# Minibinder design against a bacterial SCP2 domain-containing protein

The surface covered by the binder was a mostly helical patch of a bacterial SCP2 domain-containing protein, where aliphatic side chains and a phenylalanine lay alongside threonines and aspartates. The binder, a 93-residue miniprotein, met it with its second and third helices.

Target sequence: MTYADMFSEVKGMLAGADVSDIQEHLAYQFNIIGEAEGIFYAEVKEGKLYIEPYEYFDRDVMFICTADTLFKLAKGKTDPVLAFTTGKLKVEGNIDKALKLGDLLARKRKG

Starting binder sequence: SKEAKKALEKGLKHFTEAAKISKNNPGKLSKKEAIKHMEELILVLKKNDPKAYKKLKKAIFETTMAFNKYPPGDPKVYKALEKLAASVKKALQ

Modelled complex:
């Protein structure tokens, strides 16, 4: 799997998230290590979601994980607090905003 | 749920003792054992008492942050364990 394939797939998984009710500005950086390594950001701004293959310097949270861990999280196959607690996900930044992303992904999966 | 109550009681005992060890005899603190109890809470509560999990996940996250940033005897570590124990106790009530 290439970075371009990974980014295209994750963008497709996340693009369906309904963030229209979110007034807060949220900026999340993802640093993917190992296979398909690279960076991208996800931004919520004025109720819209932006996912771009660039660094976000003044981000709220940075996540570091493998592509496999990222896909498991996006599919709901693992819990983000569990992944962080067991070391599969490294998290740097604002705790409340990090947890809010987990909640947003959960409601996309209906639950 | 009996499963949720068991996991909470087991966690409460462990985190209470871990906080004392972190404060008074930090060389004996096992972060690995505390992490095992946090994992059990996540897995059991998500399935059996999601409301309790929702209330506890921030304290679990903060304790993990403290473990990653600070040595076992640091006030940030034993205070995080104390807060986690208090949150677990509240979930049992």
């Amino acid at each position: 799997m290439t970075y371009a394939d990974m980014f295209s797939e994750v963008k497709g998984m996340l693009a369906g998230a309904d963030v229209s009710d979110i007034q807060e500005h949220l900026a999340y950086q993802f640093n993917i290590i190992g296979e398909a390594e690279g960076i991208f950001y996800a931004e919520v701004k004025e109720g819209k979601l932006y996912i771009e293959p660039y660094e976000y310097f003044d981000r709220d949270v940075m996540f570091i994980c493998t592509a496999d861990t990222l896909f498991k999280l996006a599919k709901g196959k693992t819990d983000p607090v569990l992944a962080f607690t067991t070391g599969k996900l490294k998290v740097e930044g604002n705790i409340d905003k990090a947890l809010k992303l987990g909640d947003l992904l959960a409601r996309k999966r209906k639950g | 749920s009996k499963e949720a109550k068991k996991a909470l009681e087991k966690g409460l005992k462990h985190f209470t003792e871990a906080a004392k060890i972190s404060k008074n005899n930090p060389g004996k603190l096992s972060k690995k054992e505390a992490i095992k109890h946090m994992e059990e809470l996540i897995l059991v509560l998500k399935k059996n008492d999601p409301k309790a999990y929702k209330k506890l996940k921030k304290a679990i996250f903060e304790t993990t942050m403290a473990f990653n940033k600070y040595p076992p005897g640091d006030p940030k570590v034993y205070k995080a364990l104390e807060k986690l124990a208090a949150s677990v106790k509240k979930a049992l009530q």

Every structure here, like every gain, loss or lack of change, was a computational estimate and not a measurement. Each candidate was made from the working design, the best one up to that point, and compared with it. Mutations were carried forward only where stated.

1. With Phe61Leu in helix 3, the complex was predicted to be more loosely bound. The phenylalanine had rested against target Phe84, Val91, Ile95 and Leu99. Leucine reached target Val81 but lost Val91, and binder Thr64 lost its hydrogen bond to target Thr85. The smaller side chain probably filled this hydrophobic patch less well.

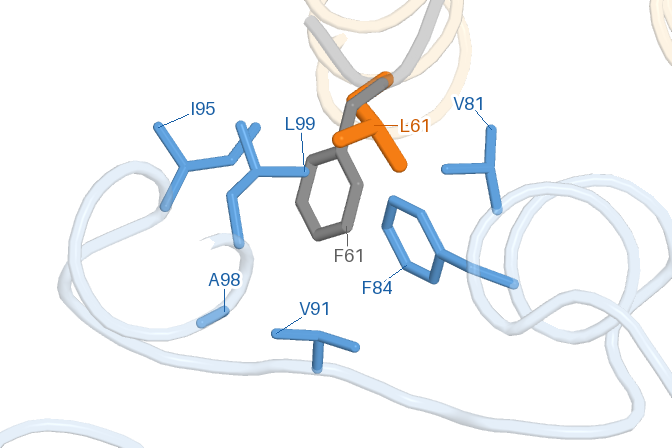
Phe61Leu, with the old side chain gray, the new one orange, and target residues including Phe84, Val91, Ile95 and Leu99 blue. Here and below, any dashes link polar atoms that lie close in one sampled model; the text counts only contacts that most of the models share.

2. Introduced together, Leu43Ile in helix 2 and Thr64Lys in helix 3 left the predicted affinity about the same. Isoleucine kept the contact with target Leu82. Lysine gave up the hydrogen bond to target Thr85 but still lay against it and Phe84, perhaps using its aliphatic stem in place of threonine.

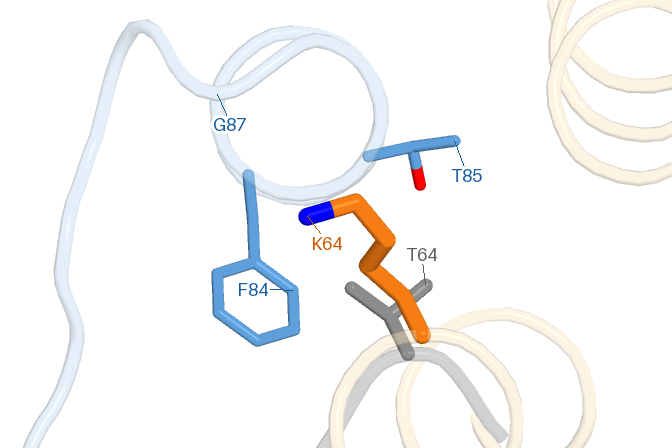
Thr64Lys beside target Phe84, Thr85 and Gly87.

3. Once Met38Lys was made in helix 2, the binder was expected to grip the target more loosely than the working design did. Either side chain touched target Thr85, but the hydrogen bond from binder Thr64 to that residue disappeared. A charge may have been harder to accommodate there than nonpolar methionine.

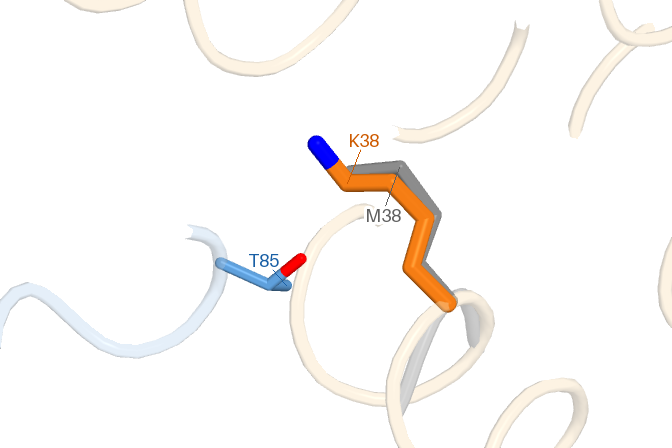
Met38Lys beside target Thr85.

4. With Phe61Asn, the modelled complex seemed far more loosely bound. Asparagine touched target Val81, Phe84 and Ile95 but fell short of Val91 and Leu99, and the hydrogen bond from binder Thr64 was again lost. A small polar amide was presumably a poor cover for such a greasy surface.

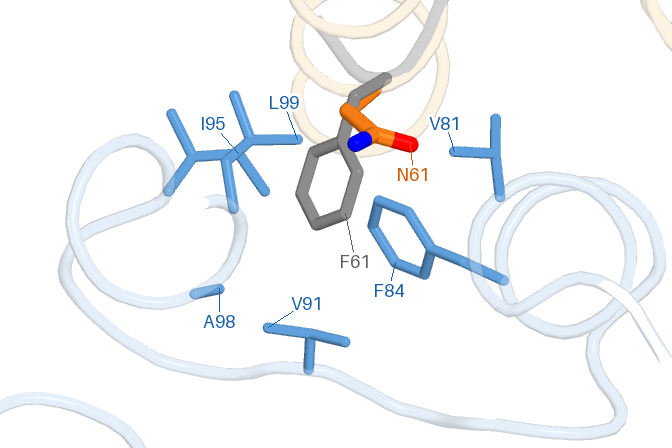
Phe61Asn among target Val81, Phe84, Val91, Ile95 and Leu99.

5. Introducing Ile42Tyr in helix 2 and Asn68Val in helix 3 severely compromised the predicted affinity. Tyrosine kept isoleucine's contacts with target Asp79, Val81 and Leu82 and added a hydrogen bond to Asp79, while binder Tyr53 lost its hold on that aspartate. Position 68 went from grazing target Phe84 to having no lasting contact. The bulky ring may have crowded its neighbours, though neither mutation was tested alone.

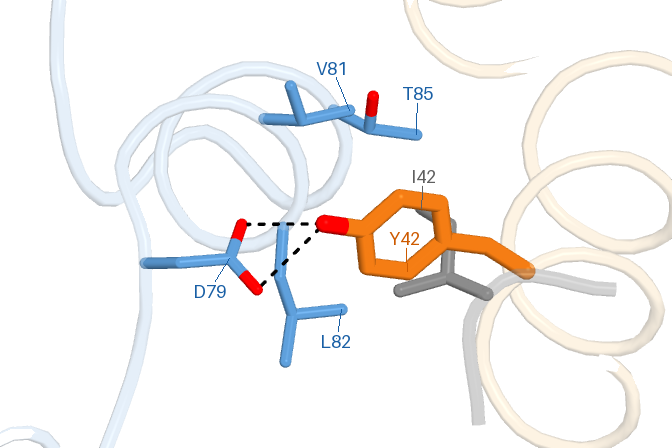
Ile42Tyr with target Asp79, Val81, Leu82 and Thr85.

6. Once Lys5Glu in helix 1 and Pro72Ala in a loop were made, the computed grip was about as tight as the working design's. Neither position engaged the target steadily before or after, which probably explained the indifference.

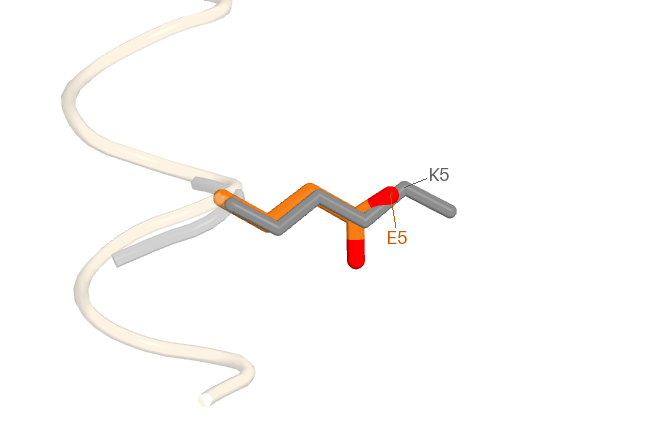
Lys5Glu, with no target residue near enough to be drawn.

7. With Ile42Val and Lys46Asp, both in helix 2, the complex was predicted to be much more loosely bound. The shorter valine no longer reached target Val81 or Leu82. Aspartate replaced a salt bridge to target Asp79 with a like charge close by. Lost packing and repulsion could both have contributed.

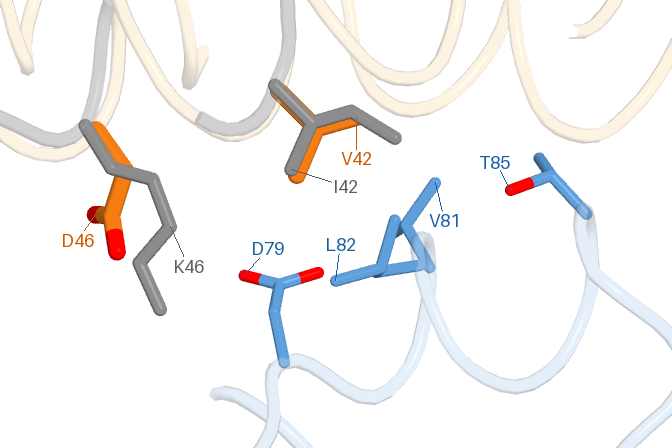
Ile42Val and Lys46Asp with target Asp79, Val81, Leu82 and Thr85.

8. Introduced into helix 1, His14Phe roughly conserved the predicted affinity. Neither ring made lasting contact with the target, and a new contact between binder Glu62 and target Ile95 brought no evident benefit.

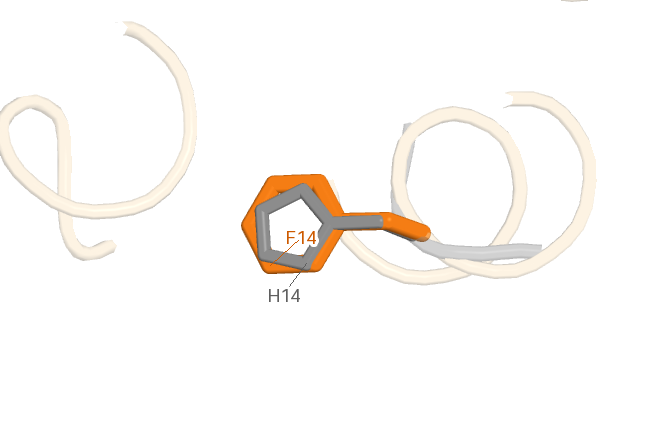
His14Phe, with no target residue within drawing range.

9. Once Met65Gly was made in helix 3, the binder was expected to hold on about as tightly as before. Methionine had leaned on target Phe84 and Ile95, whereas glycine only brushed Phe84. Binder Phe61 gained contacts with target Val81 and Ala98, which may have offset the loss.

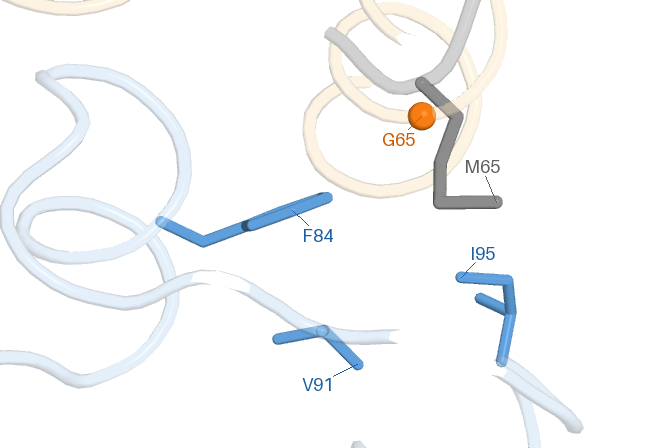
Met65Gly near target Phe84, Val91 and Ile95.

10. With Tyr53Arg in helix 3, the modelled complex seemed far more loosely bound. Tyrosine had lain against target Asp79 and hydrogen-bonded to it. Arginine formed a salt bridge there, but binder Lys46 lost its own and turned to the backbone of target Gly76. The new ion pair apparently just displaced an existing one, at the cost of the ring's packing.

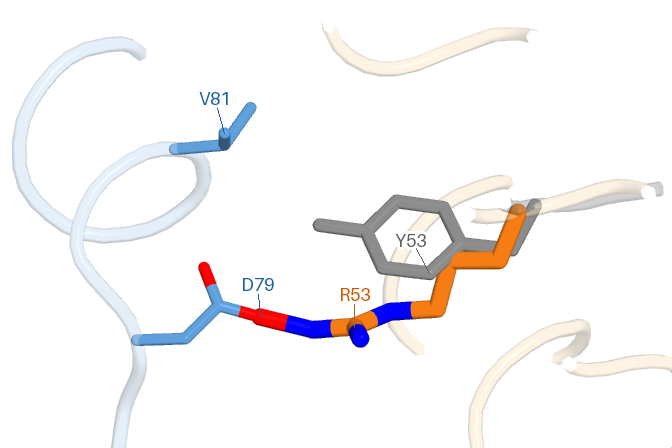
Tyr53Arg beside target Asp79 and Val81.

11. Introduced together, Phe61Asn and Thr64Leu sharply reduced the predicted affinity. The binder could not be placed reliably on the target, so its new contacts were unknown. The mutations removed the ring from the hydrophobic patch and the hydroxyl that bonded to target Thr85. Phe61Asn had already been very costly alone and may have been enough.

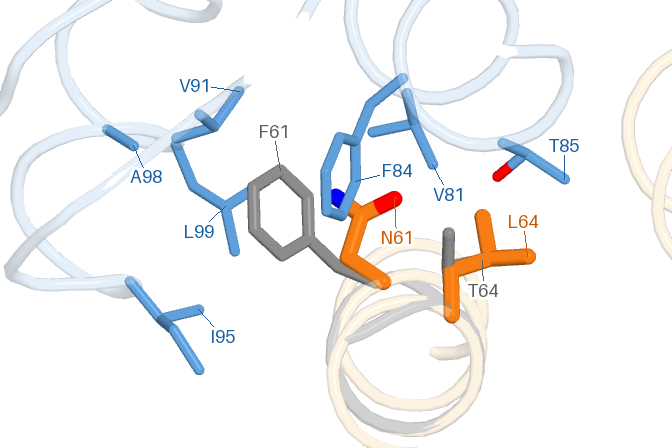
Phe61Asn and Thr64Leu laid onto the working design's pose, near target Phe84, Thr85, Val91, Ile95 and Leu99.

12. Once Phe61Lys was made, the binder was predicted to grip far more loosely than the working design. No trustworthy arrangement of the complex emerged, leaving no contacts to compare. A likely cause was the cost of burying a charge among the nonpolar target residues that had surrounded the ring.

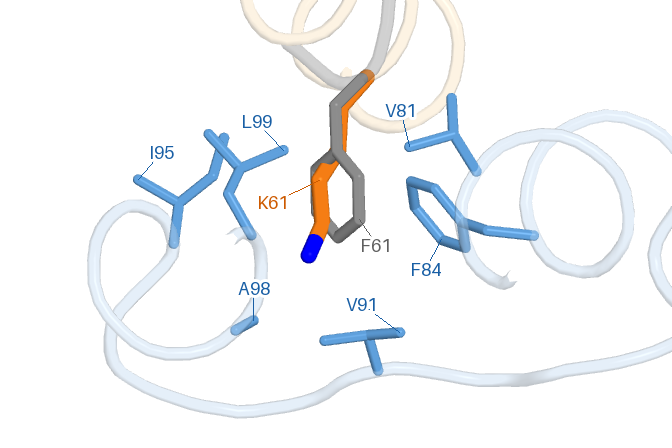
Phe61Lys with target Phe84, Val91, Ile95 and Leu99.

13. With Tyr53Phe, the modelled complex seemed more tightly bound, and this candidate became the working design. Removing the hydroxyl ended the hydrogen bond to target Asp79, but the ring stayed against that residue and also reached Val81. Binder Ile42 traded target Asp79 for Thr85, and binder Lys57 gained a hydrogen bond to the backbone of target Leu99. Nonpolar packing appeared to be worth more here than the polar link.

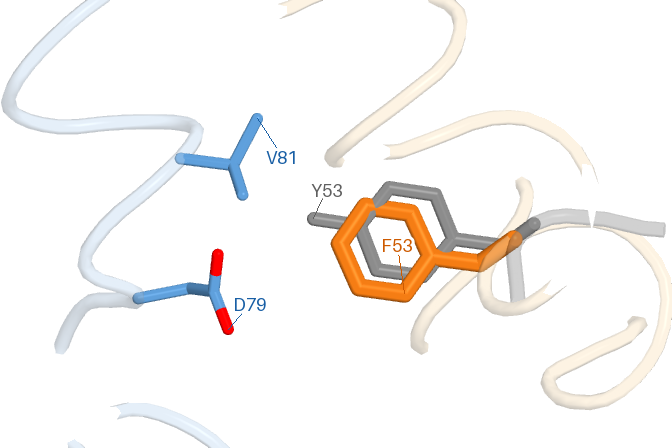
Tyr53Phe beside target Asp79 and Val81.

14. Introduced into helix 2, Ile35Trp gave a much lower predicted affinity. Isoleucine had sat against target Thr85, which tryptophan only skimmed, and binder Glu39 lost contact with target Thr86. The indole was possibly too large to settle in the same place.

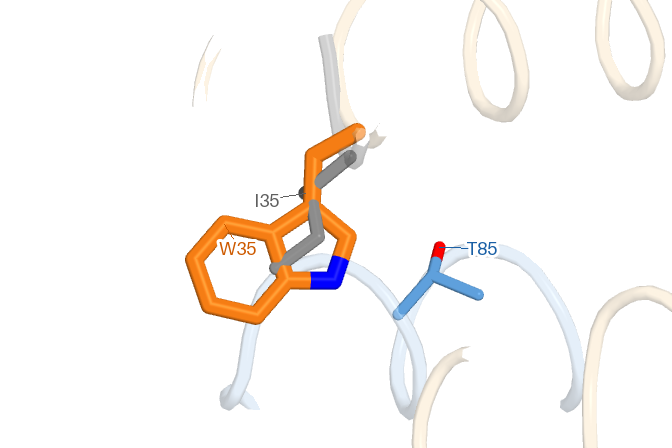
Ile35Trp beside target Thr85.

15. Once Lys46Asn and Phe53Asp were made, the expected grip was far looser than the working design's. Asparagine offered target Asp79 a hydrogen bond in place of a salt bridge, and the new aspartate kept neither of the ring's contacts. Binder Lys57 also lost its links to target Leu99 and Asp103. Swapping a ring for an acid near target Asp79 was a plausible cause, but the two mutations were not separated.

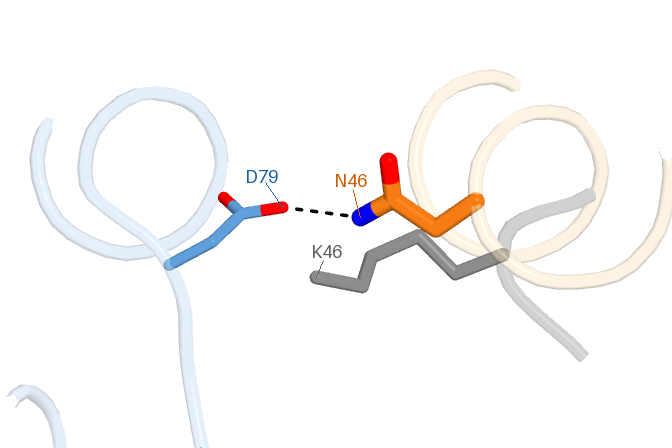
Lys46Asn beside target Asp79.

16. With Lys58Arg in helix 3, the complex was predicted to be more tightly bound, and the mutation joined Tyr53Phe in the working design. Arginine, like lysine, formed a salt bridge with target Asp96 and rested on Leu99, so the contacts did not explain the gain. Its broad guanidinium group may have paired better with the carboxylate.

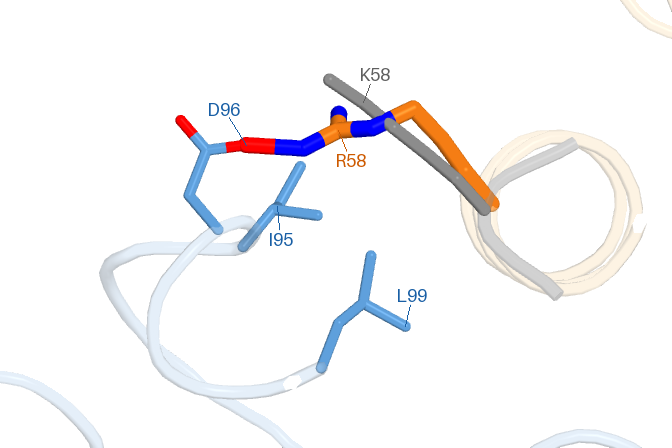
Lys58Arg with target Ile95, Asp96 and Leu99.

17. Introducing Glu39Leu in helix 2 together with Arg58Tyr greatly compromised the computed affinity. Glutamate had touched target Leu82 and Thr86, and arginine had paired with target Asp96, but this candidate's position on the target was too uncertain for comparison. Tyrosine could not supply the salt bridge, although either mutation might have been responsible.

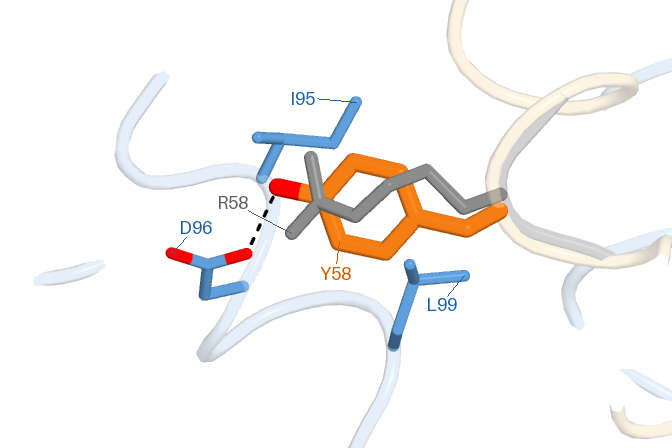
Arg58Tyr with target Ile95, Asp96 and Leu99.

18. Once Leu43Ile and Lys46Leu were made, the binder was expected to grip more tightly than the working design, and both were carried forward. Position 43 still touched target Leu82, while the new Leu46 lay against target Asp79 without the former salt bridge. That ion pair was thus dispensable in this setting, though the contacts showed no reason for a gain. Leu43Ile had earlier appeared in a neutral pair, but neither mutation was isolated.

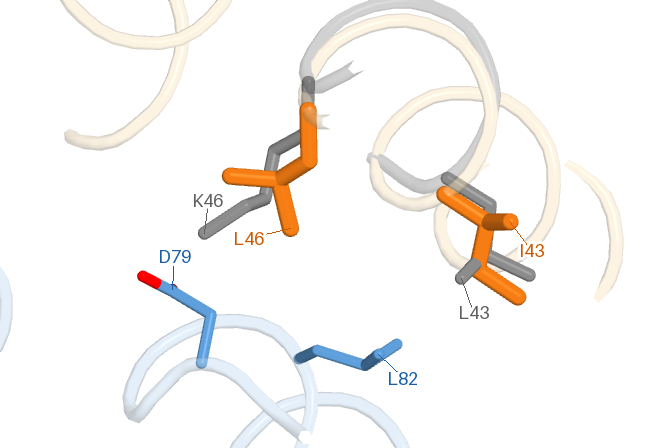
Lys46Leu and Leu43Ile with target Asp79 and Leu82.

19. With Phe61Met, the modelled complex seemed more loosely bound. Methionine reached the same target residues as the ring, while binder Lys57 lost its hydrogen bond to the backbone of target Leu99. A flexible chain probably fitted the patch less snugly than a flat, rigid ring.

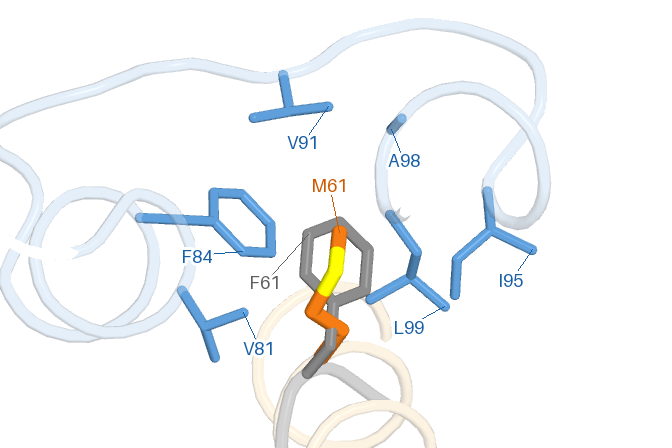
Phe61Met among target Phe84, Val91, Ile95 and Leu99.

The best design overall was candidate 18, which carried Leu43Ile, Lys46Leu, Tyr53Phe and Lys58Arg. It was predicted to bind far better than the starting design, and its interface was modelled with confidence.

Final binder sequence: SKEAKKALEKGLKHFTEAAKISKNNPGKLSKKEAIKHMEELIIVLLKNDPKAFKKLKRAIFETTMAFNKYPPGDPKVYKALEKLAASVKKALQ

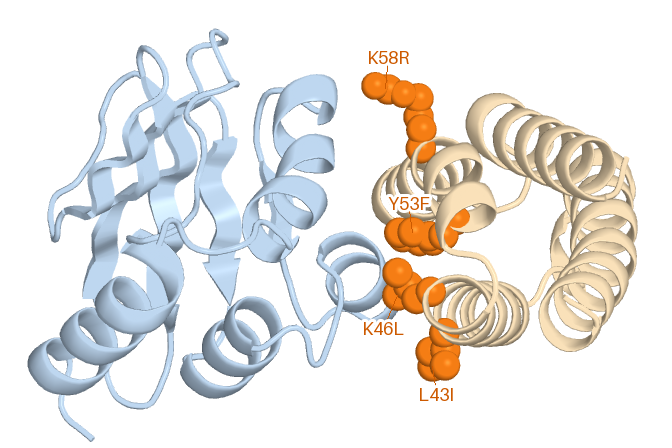
The final complex, with the target pale blue, the binder pale orange and the side chains that differ from the start as orange spheres.

For this target, the predictions favored a nonpolar interface with well-placed positive charge beside it. Binder position 61 did best with phenylalanine against target Phe84, Val91, Ile95 and Leu99. Leucine and methionine were poorer there, and asparagine and lysine far poorer. Position 53 also favored phenylalanine, against target Asp79 and Val81. Arginine was preferred to lysine at 58, opposite target Asp96, while binder Lys57, never varied, paired with target Asp103.

Along binder helix 2, the predictions favored medium-sized hydrophobic residues (Ile35, Met38, Ile42, Ile43 and Leu46), though the evidence for the last three came only from paired mutations. They argued against a bulky ring at 35 or lysine at 38 and, less directly, against resizing 42 or placing acids near target Asp79. Offering that aspartate an arginine from position 53 was also disfavored. Binder positions 64 and 65 appeared more forgiving, as did the sites tested away from the interface.